Q: What is the target?

A: It is alpha-amylase from Mycobacterium tuberculosis, possibly a single domain of it, and the binder is a nanobody. No experiment stands behind the effects described here: structures and outcomes alike are computed.

Q: The target sequence is: MQPFITRLNIIRRLHPAFQQLRTIHFHHVDNDALLAYSKFDPATGDCVLVVVTLNAFGPEEATLWLDMAALGMEDYDRFWVRDEITGEEYQWGQANYIRIDPARAVAHIINMPAVPYESRNTLLRRR

The starting nanobody is: QVQLVESGGGLVQAGDSLRLACAASGITGIIELVGWFRQAPGKEREYIARITRSGKSIYYADSVKGRYTISRDNAKNTAYLQMNSLKPEDTANYYCAAVELLITSDEVRRSLYWGQGTQVTVSS

Predicted structure:
Amino acid sequence: MQPFITRLNIIRRLHPAFQQLRTIHFHHVDNDALLAYSKFDPATGDCVLVVVTLNAFGPEEATLWLDMAALGMEDYDRFWVRDEITGEEYQWGQANYIRIDPARAVAHIINMPAVPYESRNTLLRRR
Amino acid sequence: QVQLVESGGGLVQAGDSLRLACAASGITGIIELVGWFRQAPGKEREYIARITRSGKSIYYADSVKGRYTISRDNAKNTAYLQMNSLKPEDTANYYCAAVELLITSDEVRRSLYWGQGTQVTVSS
Repeated sequence: MQPFITRLNIIRRLHPAFQQLRTIHFHHVDNDALLAYSKFDPATGDCVLVVVTLNAFGPEEATLWLDMAALGMEDYDRFWVRDEITGEEYQWGQANYIRIDPARAVAHIINMPAVPYESRNTLLRRR
Repeated sequence: QVQLVESGGGLVQAGDSLRLACAASGITGIIELVGWFRQAPGKEREYIARITRSGKSIYYADSVKGRYTISRDNAKNTAYLQMNSLKPEDTANYYCAAVELLITSDEVRRSLYWGQGTQVTVSS
């Protein structure tokens, strides 16, 4: 528990997207026991996606359907992501398998590709 | 603070039905998930069912699948467990648990609450 809490604090310090107040965006998950949302930093484009389980009792799994426009992407794009807690890397697209087990991890924090500069002001104005 | 109160337990005969309720009060956020558990004497607590706020995502343990139905009435902040075809093996203390969700612009916070339990006894 102590190393995991320390890891989360380090991740928060490394990702300025966690300090943004108006860039939270929810993505579709086909299991209501899971939530997925992204945040980005308008200055750097830093982008994180957080998977949260609402089930403290057992594992949950789902397909995550990303709102690709909210990430500054086209629906057909493929890209590499890194889970900041486990260090594992995956190739993702619009539809992605996710699983979270509360016995192993409190949340998943996914390092997403940075939002391109050309997209940042358009995404903010869509608010 | 959320408080959960179970009701509807009692003594019944094998083959009977029983309906448990889990009423929530003191809600500040949204109750997104309600689960049911049971613990028989000398056994570990068993996770038997859960339902999300939309009612679209439901889980049952194999031990109760087909005999138990979980539901919820969001207007009353109450979840239900309908138990049919009860067996002596279903004798246990039944607990509900709820996850309260509070979403702000910069965080997602969840809190877990437990009821005190209601006893179900099934005689042969």

Where is the site?

A: With both chains numbered sequentially, it spans the target's helical Leu21, strand residues Phe26, Leu35, Val52 and Glu60, and loops carrying Asn31 to Ala33, Leu54, Asn55, Phe57 and Gly58.

Q: With that nanobody as parent, what does Ser57→Leu/Val99→Leu do?

A: Predicted binding is much weaker, with no reliable pose. In CDR2, leucine cannot supply Ser57's hydrogen bond to target Asn31. In CDR3, it may fit against target Leu54 less well than Val99. Either could be responsible.

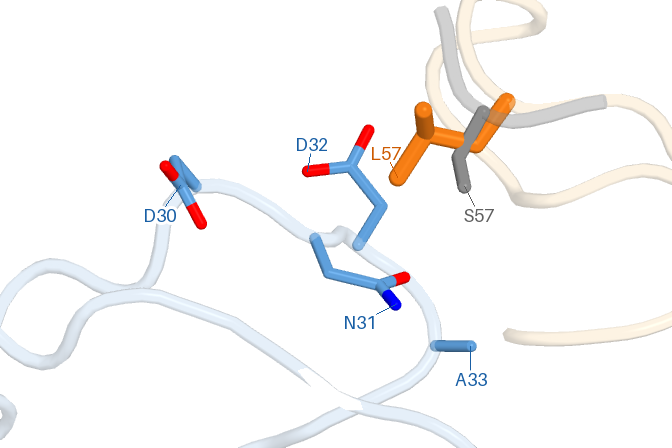
Ser57→Leu near target Asn31 and Asp32, with the old side chain gray, the new one orange and target residues blue. Throughout, dashed lines are the polar contacts of just the one model drawn; a bond that most other predictions lack is treated as absent in the text.

Q: And Arg110→Lys/Leu112→Ala, in CDR3?

A: The variant ranks lower, and its placement is uncertain. In the parent, Arg110 hydrogen-bonds to the backbone of target Thr53, and Leu112 rests on target Phe57. Alanine may be too short to cover that ring.

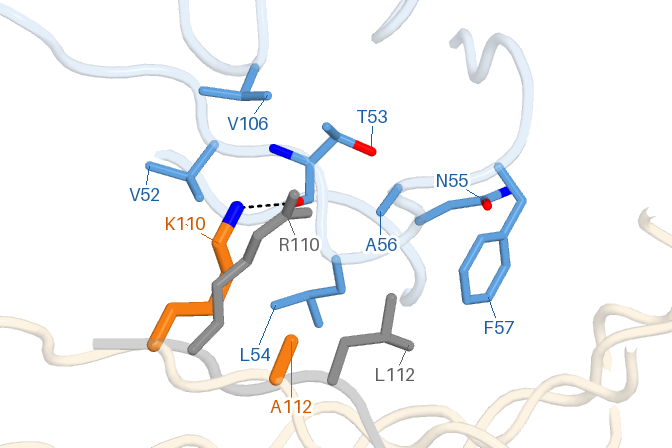
Arg110→Lys/Leu112→Ala beside target Thr53 and Phe57.

Q: What about Ala97→Val/Leu101→Asp?

A: This CDR3 pair is predicted to be very damaging, leaving no dependable pose. Ala97 lies against target Phe57, where valine may crowd. Aspartate would bring a charge to Leu101's greasy spot on target Leu35 and Leu54.

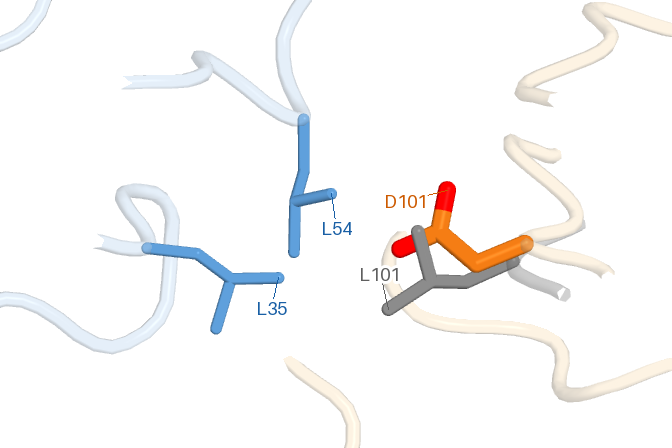
Leu101→Asp near target Leu35 and Leu54, with the variant overlaid on the parent's pose.

Q: How does Arg50→Lys/Arg110→Lys fare?

A: It ranks higher and becomes the parent. Lys50 in CDR2 keeps the salt bridge to target Glu60. Lys110 keeps the bond to target Thr53 and adds packing on target Val52 and Leu54. Binder Ser54 gains a backbone hydrogen bond to target Asp32, though binder Glu32 now sits near that like charge. Since Lys110 works here, Ala112 looks the likelier cause of the earlier decline.

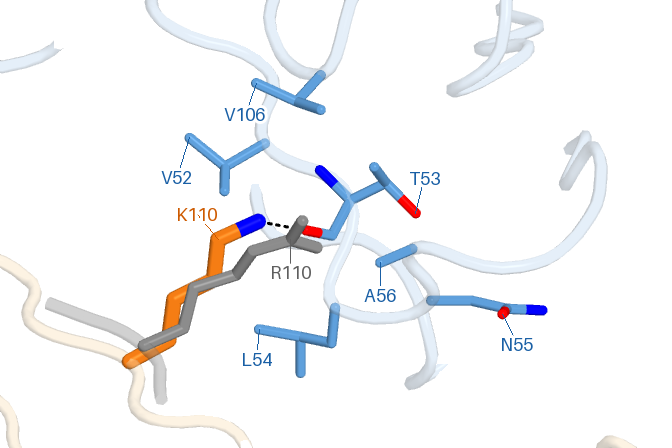
Arg110→Lys beside target Val52, Thr53 and Leu54.

Q: What happens with Ser105→Tyr/Asp106→Leu?

A: By the model, it is far less likely to bind, and no clear pose emerges. In CDR3, Ser105 grazes target Leu21, Arg22 and Ile24, while Asp106 leans on Leu21. Such light contacts explain little, though small polar residues may suit the loop's shape.

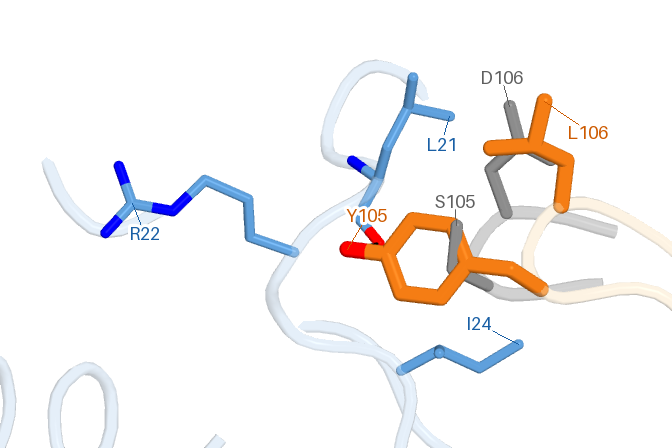
Ser105→Tyr/Asp106→Leu near target Leu21, Arg22 and Ile24.

Q: And Leu33→Asn/Ser54→Arg?

A: It ranks far worse, without a trustworthy pose. Asparagine makes CDR1's contact with target Leu54 and Asn55 more polar, while arginine may be too bulky where Ser54 in CDR2 hydrogen-bonds to target Asp32.

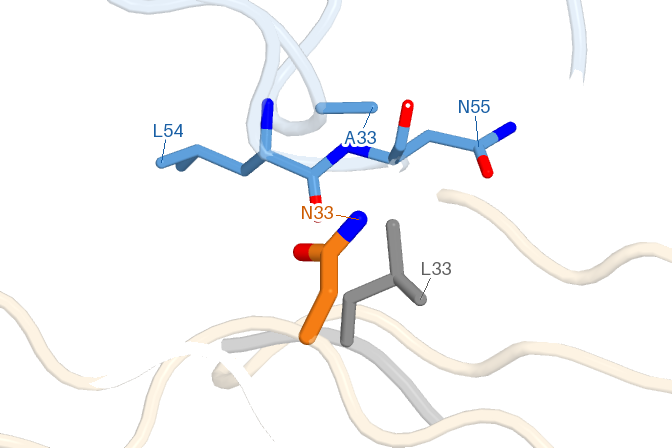
Leu33→Asn beside target Ala33, Leu54 and Asn55.

Q: What does Thr104→Phe/Lys110→Phe do?

A: It is predicted to be tolerated, without gain, so the parent stays. Phe110 trades the bond to target Thr53 for wider packing on target Leu8, Leu35, Val52 and Leu54. Phe104 brushes target Ile24, where threonine had no steady contact. Target Arg12 gains a salt bridge with binder Glu107 but also nears binder Arg109, so gains and losses may cancel.

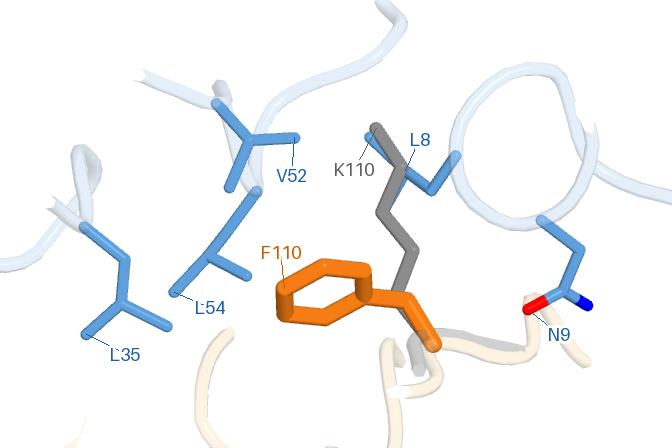
Lys110→Phe among target Leu8, Leu35, Val52 and Leu54, with the parent overlaid on the variant's pose.

Q: What about Ser54→Val/Leu101→Trp?

A: Predicted binding is far weaker, and the pose is unresolved. Valine lacks the hydroxyl that bonds to target Asp32, and tryptophan may overfill Leu101's place on target Leu35 and Leu54.

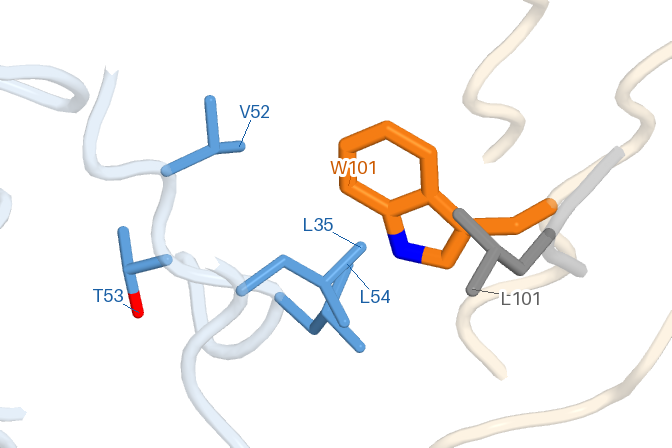
Leu101→Trp near target Leu35 and Leu54, with the variant superimposed on the parent's pose.

Q: And Lys50→Gly/Arg53→Tyr, in CDR2?

A: The variant ranks much lower and has no convincing placement. Glycine cannot form the salt bridge to target Glu60, and tyrosine removes a positive charge lightly touching target Asp32. This acidic surface probably favors basic partners.

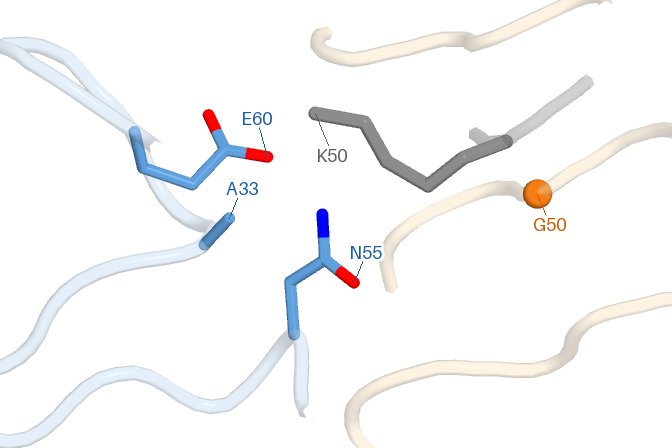
Lys50→Gly near target Asn55 and Glu60.

Q: How does Glu32→Arg/Lys110→Phe fare?

A: It is predicted to be advantageous and is carried forward. In CDR1, Arg32 replaces a like charge near target Asp32, packs against that residue, hydrogen-bonds to its backbone and still touches target Leu54. Phe110 covers target Val52 and Leu54 but gives up the Thr53 bond. Phe110 brought no gain alongside Phe104, which points toward Arg32 without isolating it.

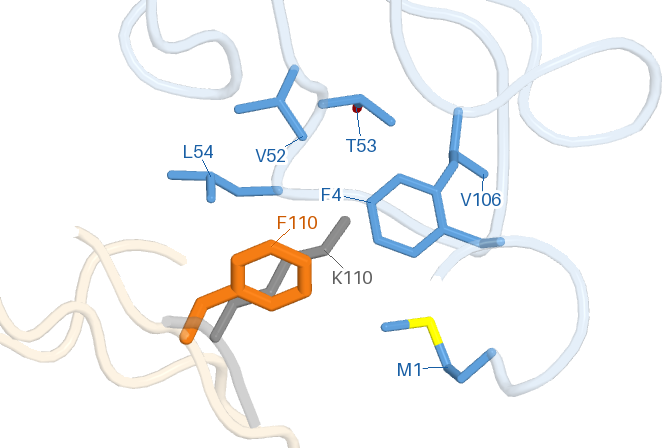
Lys110→Phe beside target Val52, Thr53 and Leu54.

Q: What happens with Asp106→Leu/Phe110→Lys?

A: It ranks far worse. Lys110 regains the bond to target Thr53 and touches Leu54, but loses Val52. Leu106 settles on target Leu21, which aspartate only skimmed. Both variants with Leu106 fall steeply, casting suspicion on it, though its contacts do not show why.

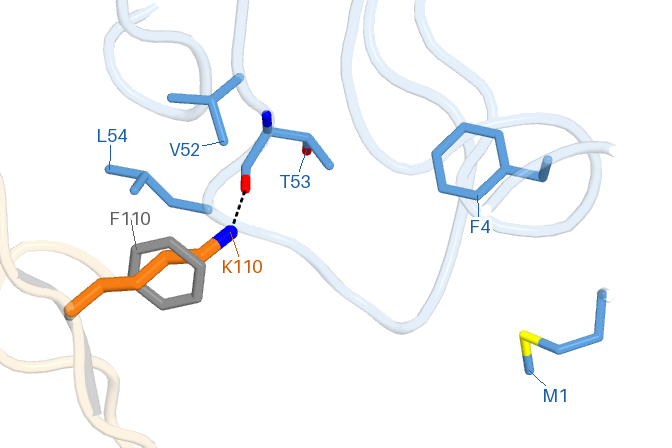
Phe110→Lys near target Val52, Thr53 and Leu54.

Q: And Arg32→Gly/Val99→Ile?

A: The model finds it much less likely to bind, with no settled pose. Glycine removes the side chain that meets target Asp32 and Leu54. Isoleucine, like leucine earlier, enlarges Val99 beside target Leu54, where room may be limited.

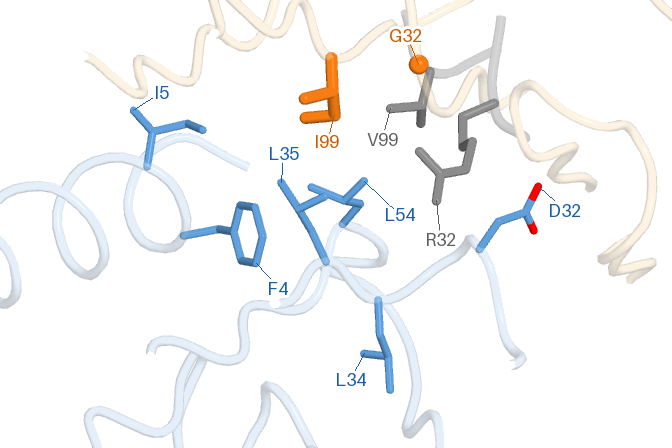
Arg32→Gly/Val99→Ile near target Asp32 and Leu54.

Q: What about Leu33→Val/Leu112→His?

A: The pair is predicted to be severely damaging, and the binder shifts. Val33 keeps target Ala33 but exchanges Asn55 for Leu54. His112 touches target Ala56 instead of Phe57, again suggesting that the ring needs leucine's nonpolar cover.

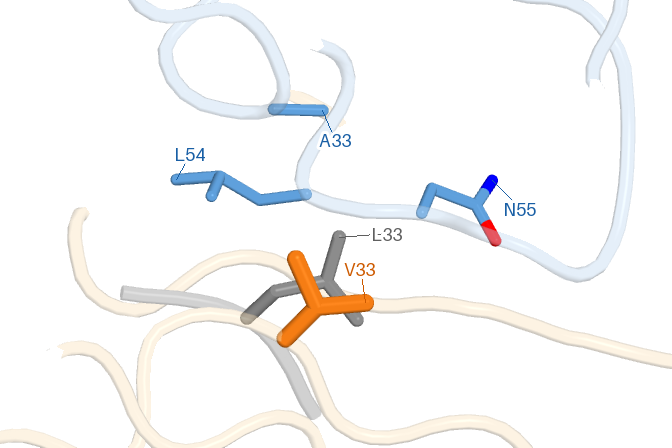
Leu33→Val beside target Ala33, Leu54 and Asn55.

Q: What does Arg32→Tyr/Ser105→Glu do?

A: It ranks much lower. Tyr32 keeps arginine's contacts with target Asp32 and Leu54 but lacks its charge, and Glu105 makes only glancing contacts around target Ile24. Binder Leu33 gains target Phe57, but binder Ser54 loses its backbone bond to target Asp32, and binder Val108 leaves target Phe26. Those losses may contribute.

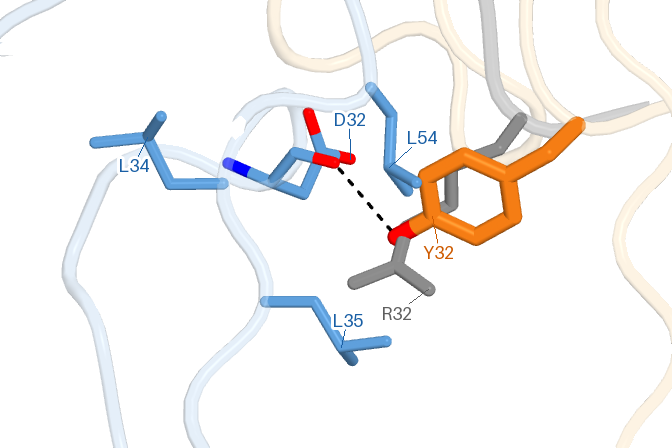
Arg32→Tyr near target Asp32 and Leu54.

Q: And Ser54→Gly/Ser57→Gln?

A: Predicted binding is about the same, and the parent is kept. Gly54 retains the backbone bond to target Asp32, though the side-chain bond goes, as does one from binder Thr52. Gln57 swaps serine's hydrogen bond to target Asn31 for packing there and a bond to Asp32's backbone, perhaps compensating.

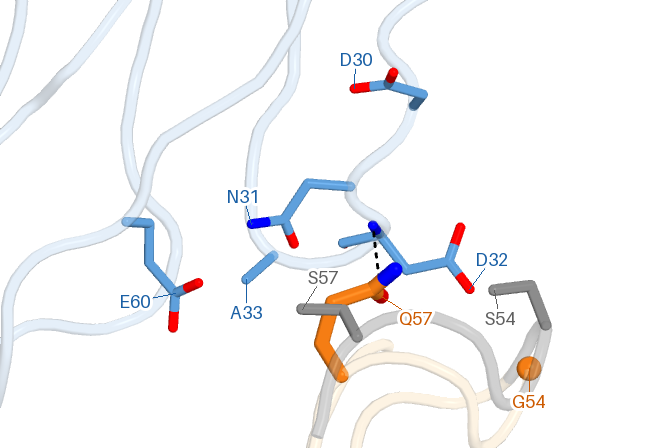
Ser54→Gly/Ser57→Gln beside target Asn31 and Asp32.

Q: How does Leu33→Tyr/Ser105→Glu fare?

A: It ranks far lower, with no credible pose. Tyrosine may be too large for Leu33's place against target Ala33 and Asn55. However, Glu105, replacing a serine that just reaches target Ile24, also featured in an earlier steep drop.

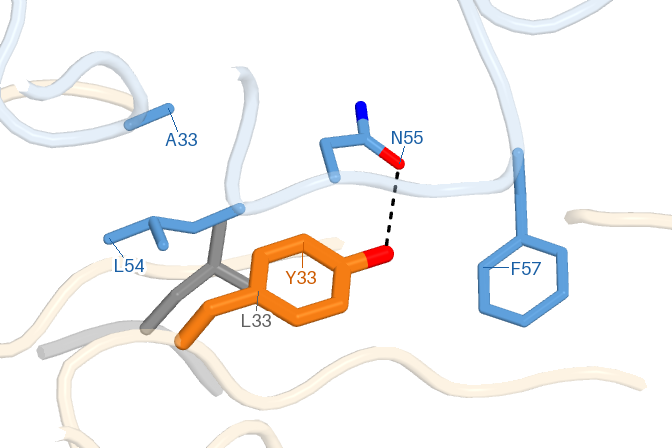
Leu33→Tyr near target Ala33, Asn55 and Phe57.

Q: What about Ser57→Ile/Ser105→Asn?

A: Predicted binding is much weaker. Ile57 touches target Asn31 without the hydrogen bond, while Asn105, like serine, grazes target Ile24. Binder Leu33 and Tyr47 lose target Asn55, and binder Leu112 leaves target Phe57. New contacts with target Gln2, Ile5 and Asn9 apparently do not make up for this.

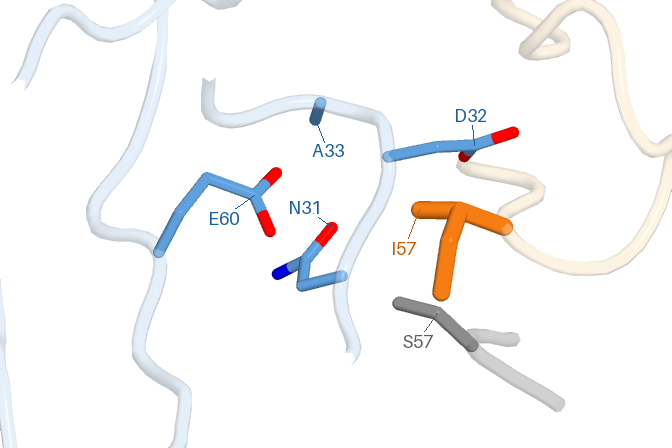
Ser57→Ile beside target Asn31 and Asp32.

Q: And Ile30→Glu/Phe110→Trp?

A: It ranks better and becomes the parent. Trp110 lies on target Val52 and Leu54 as phenylalanine did, and its larger ring may cover them more fully. Position 30 in CDR1 has no steady target contact before or after, so the contacts cannot settle which mutation helps.

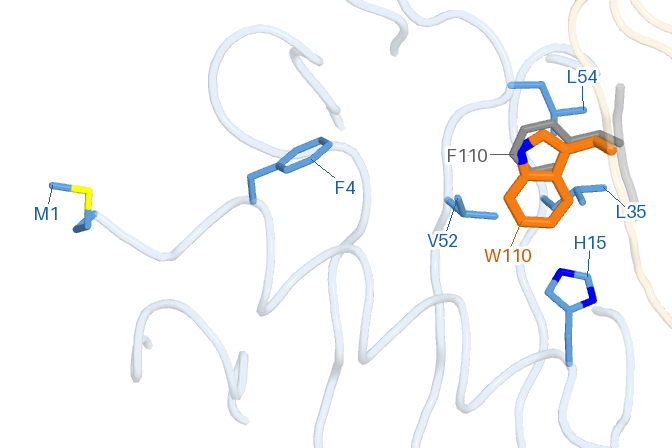
Phe110→Trp near target Leu35, Val52 and Leu54.

Q: Which design is best overall?

A: That last variant, which ranks far above the start and has a confidently predicted interface. It carries Ile30→Glu/Glu32→Arg/Arg50→Lys/Arg110→Trp.

Its sequence is: QVQLVESGGGLVQAGDSLRLACAASGITGEIRLVGWFRQAPGKEREYIAKITRSGKSIYYADSVKGRYTISRDNAKNTAYLQMNSLKPEDTANYYCAAVELLITSDEVRWSLYWGQGTQVTVSS

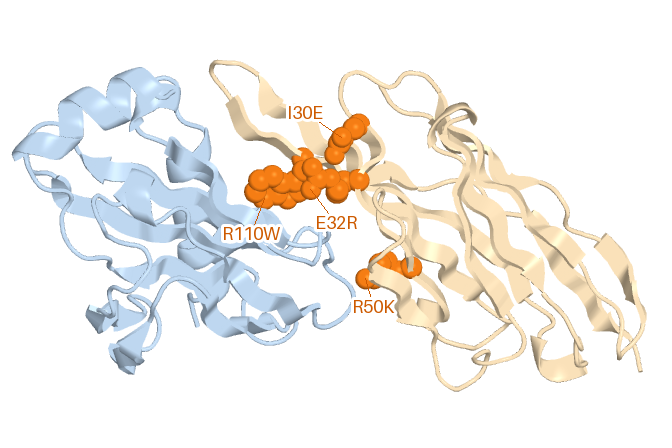
The final complex, with the target pale blue, the binder pale orange and side chains that differ from the start as orange spheres.

Q: What does this target want from a binder?

A: The predictions favor nonpolar cover for its hydrophobic residues. Binder Phe37, Tyr47, Leu112 and Trp114 surround target Phe57, while binder Ile103 and Val108 meet target Phe26. Binder Leu101 suits target Leu35, and an aromatic at binder position 110 suits target Val52 and Leu54. At target Asn55, binder Leu33 packs and Tyr47 hydrogen-bonds.

The polar part favors positive charge and hydrogen bonding: binder Lys50 for target Glu60, binder Arg32, Thr52 and a small residue at 54 for target Asp32, and a polar residue at binder 57 for target Asn31.

Because mutations come in pairs, the cautions are inferences. On the binder, the predictions argue against losing the charge at 32 or 50, enlarging 54 or 99, making 57 hydrophobic, and replacing Leu33, Leu101, Leu112 or the lightly contacting Ser105 and Asp106.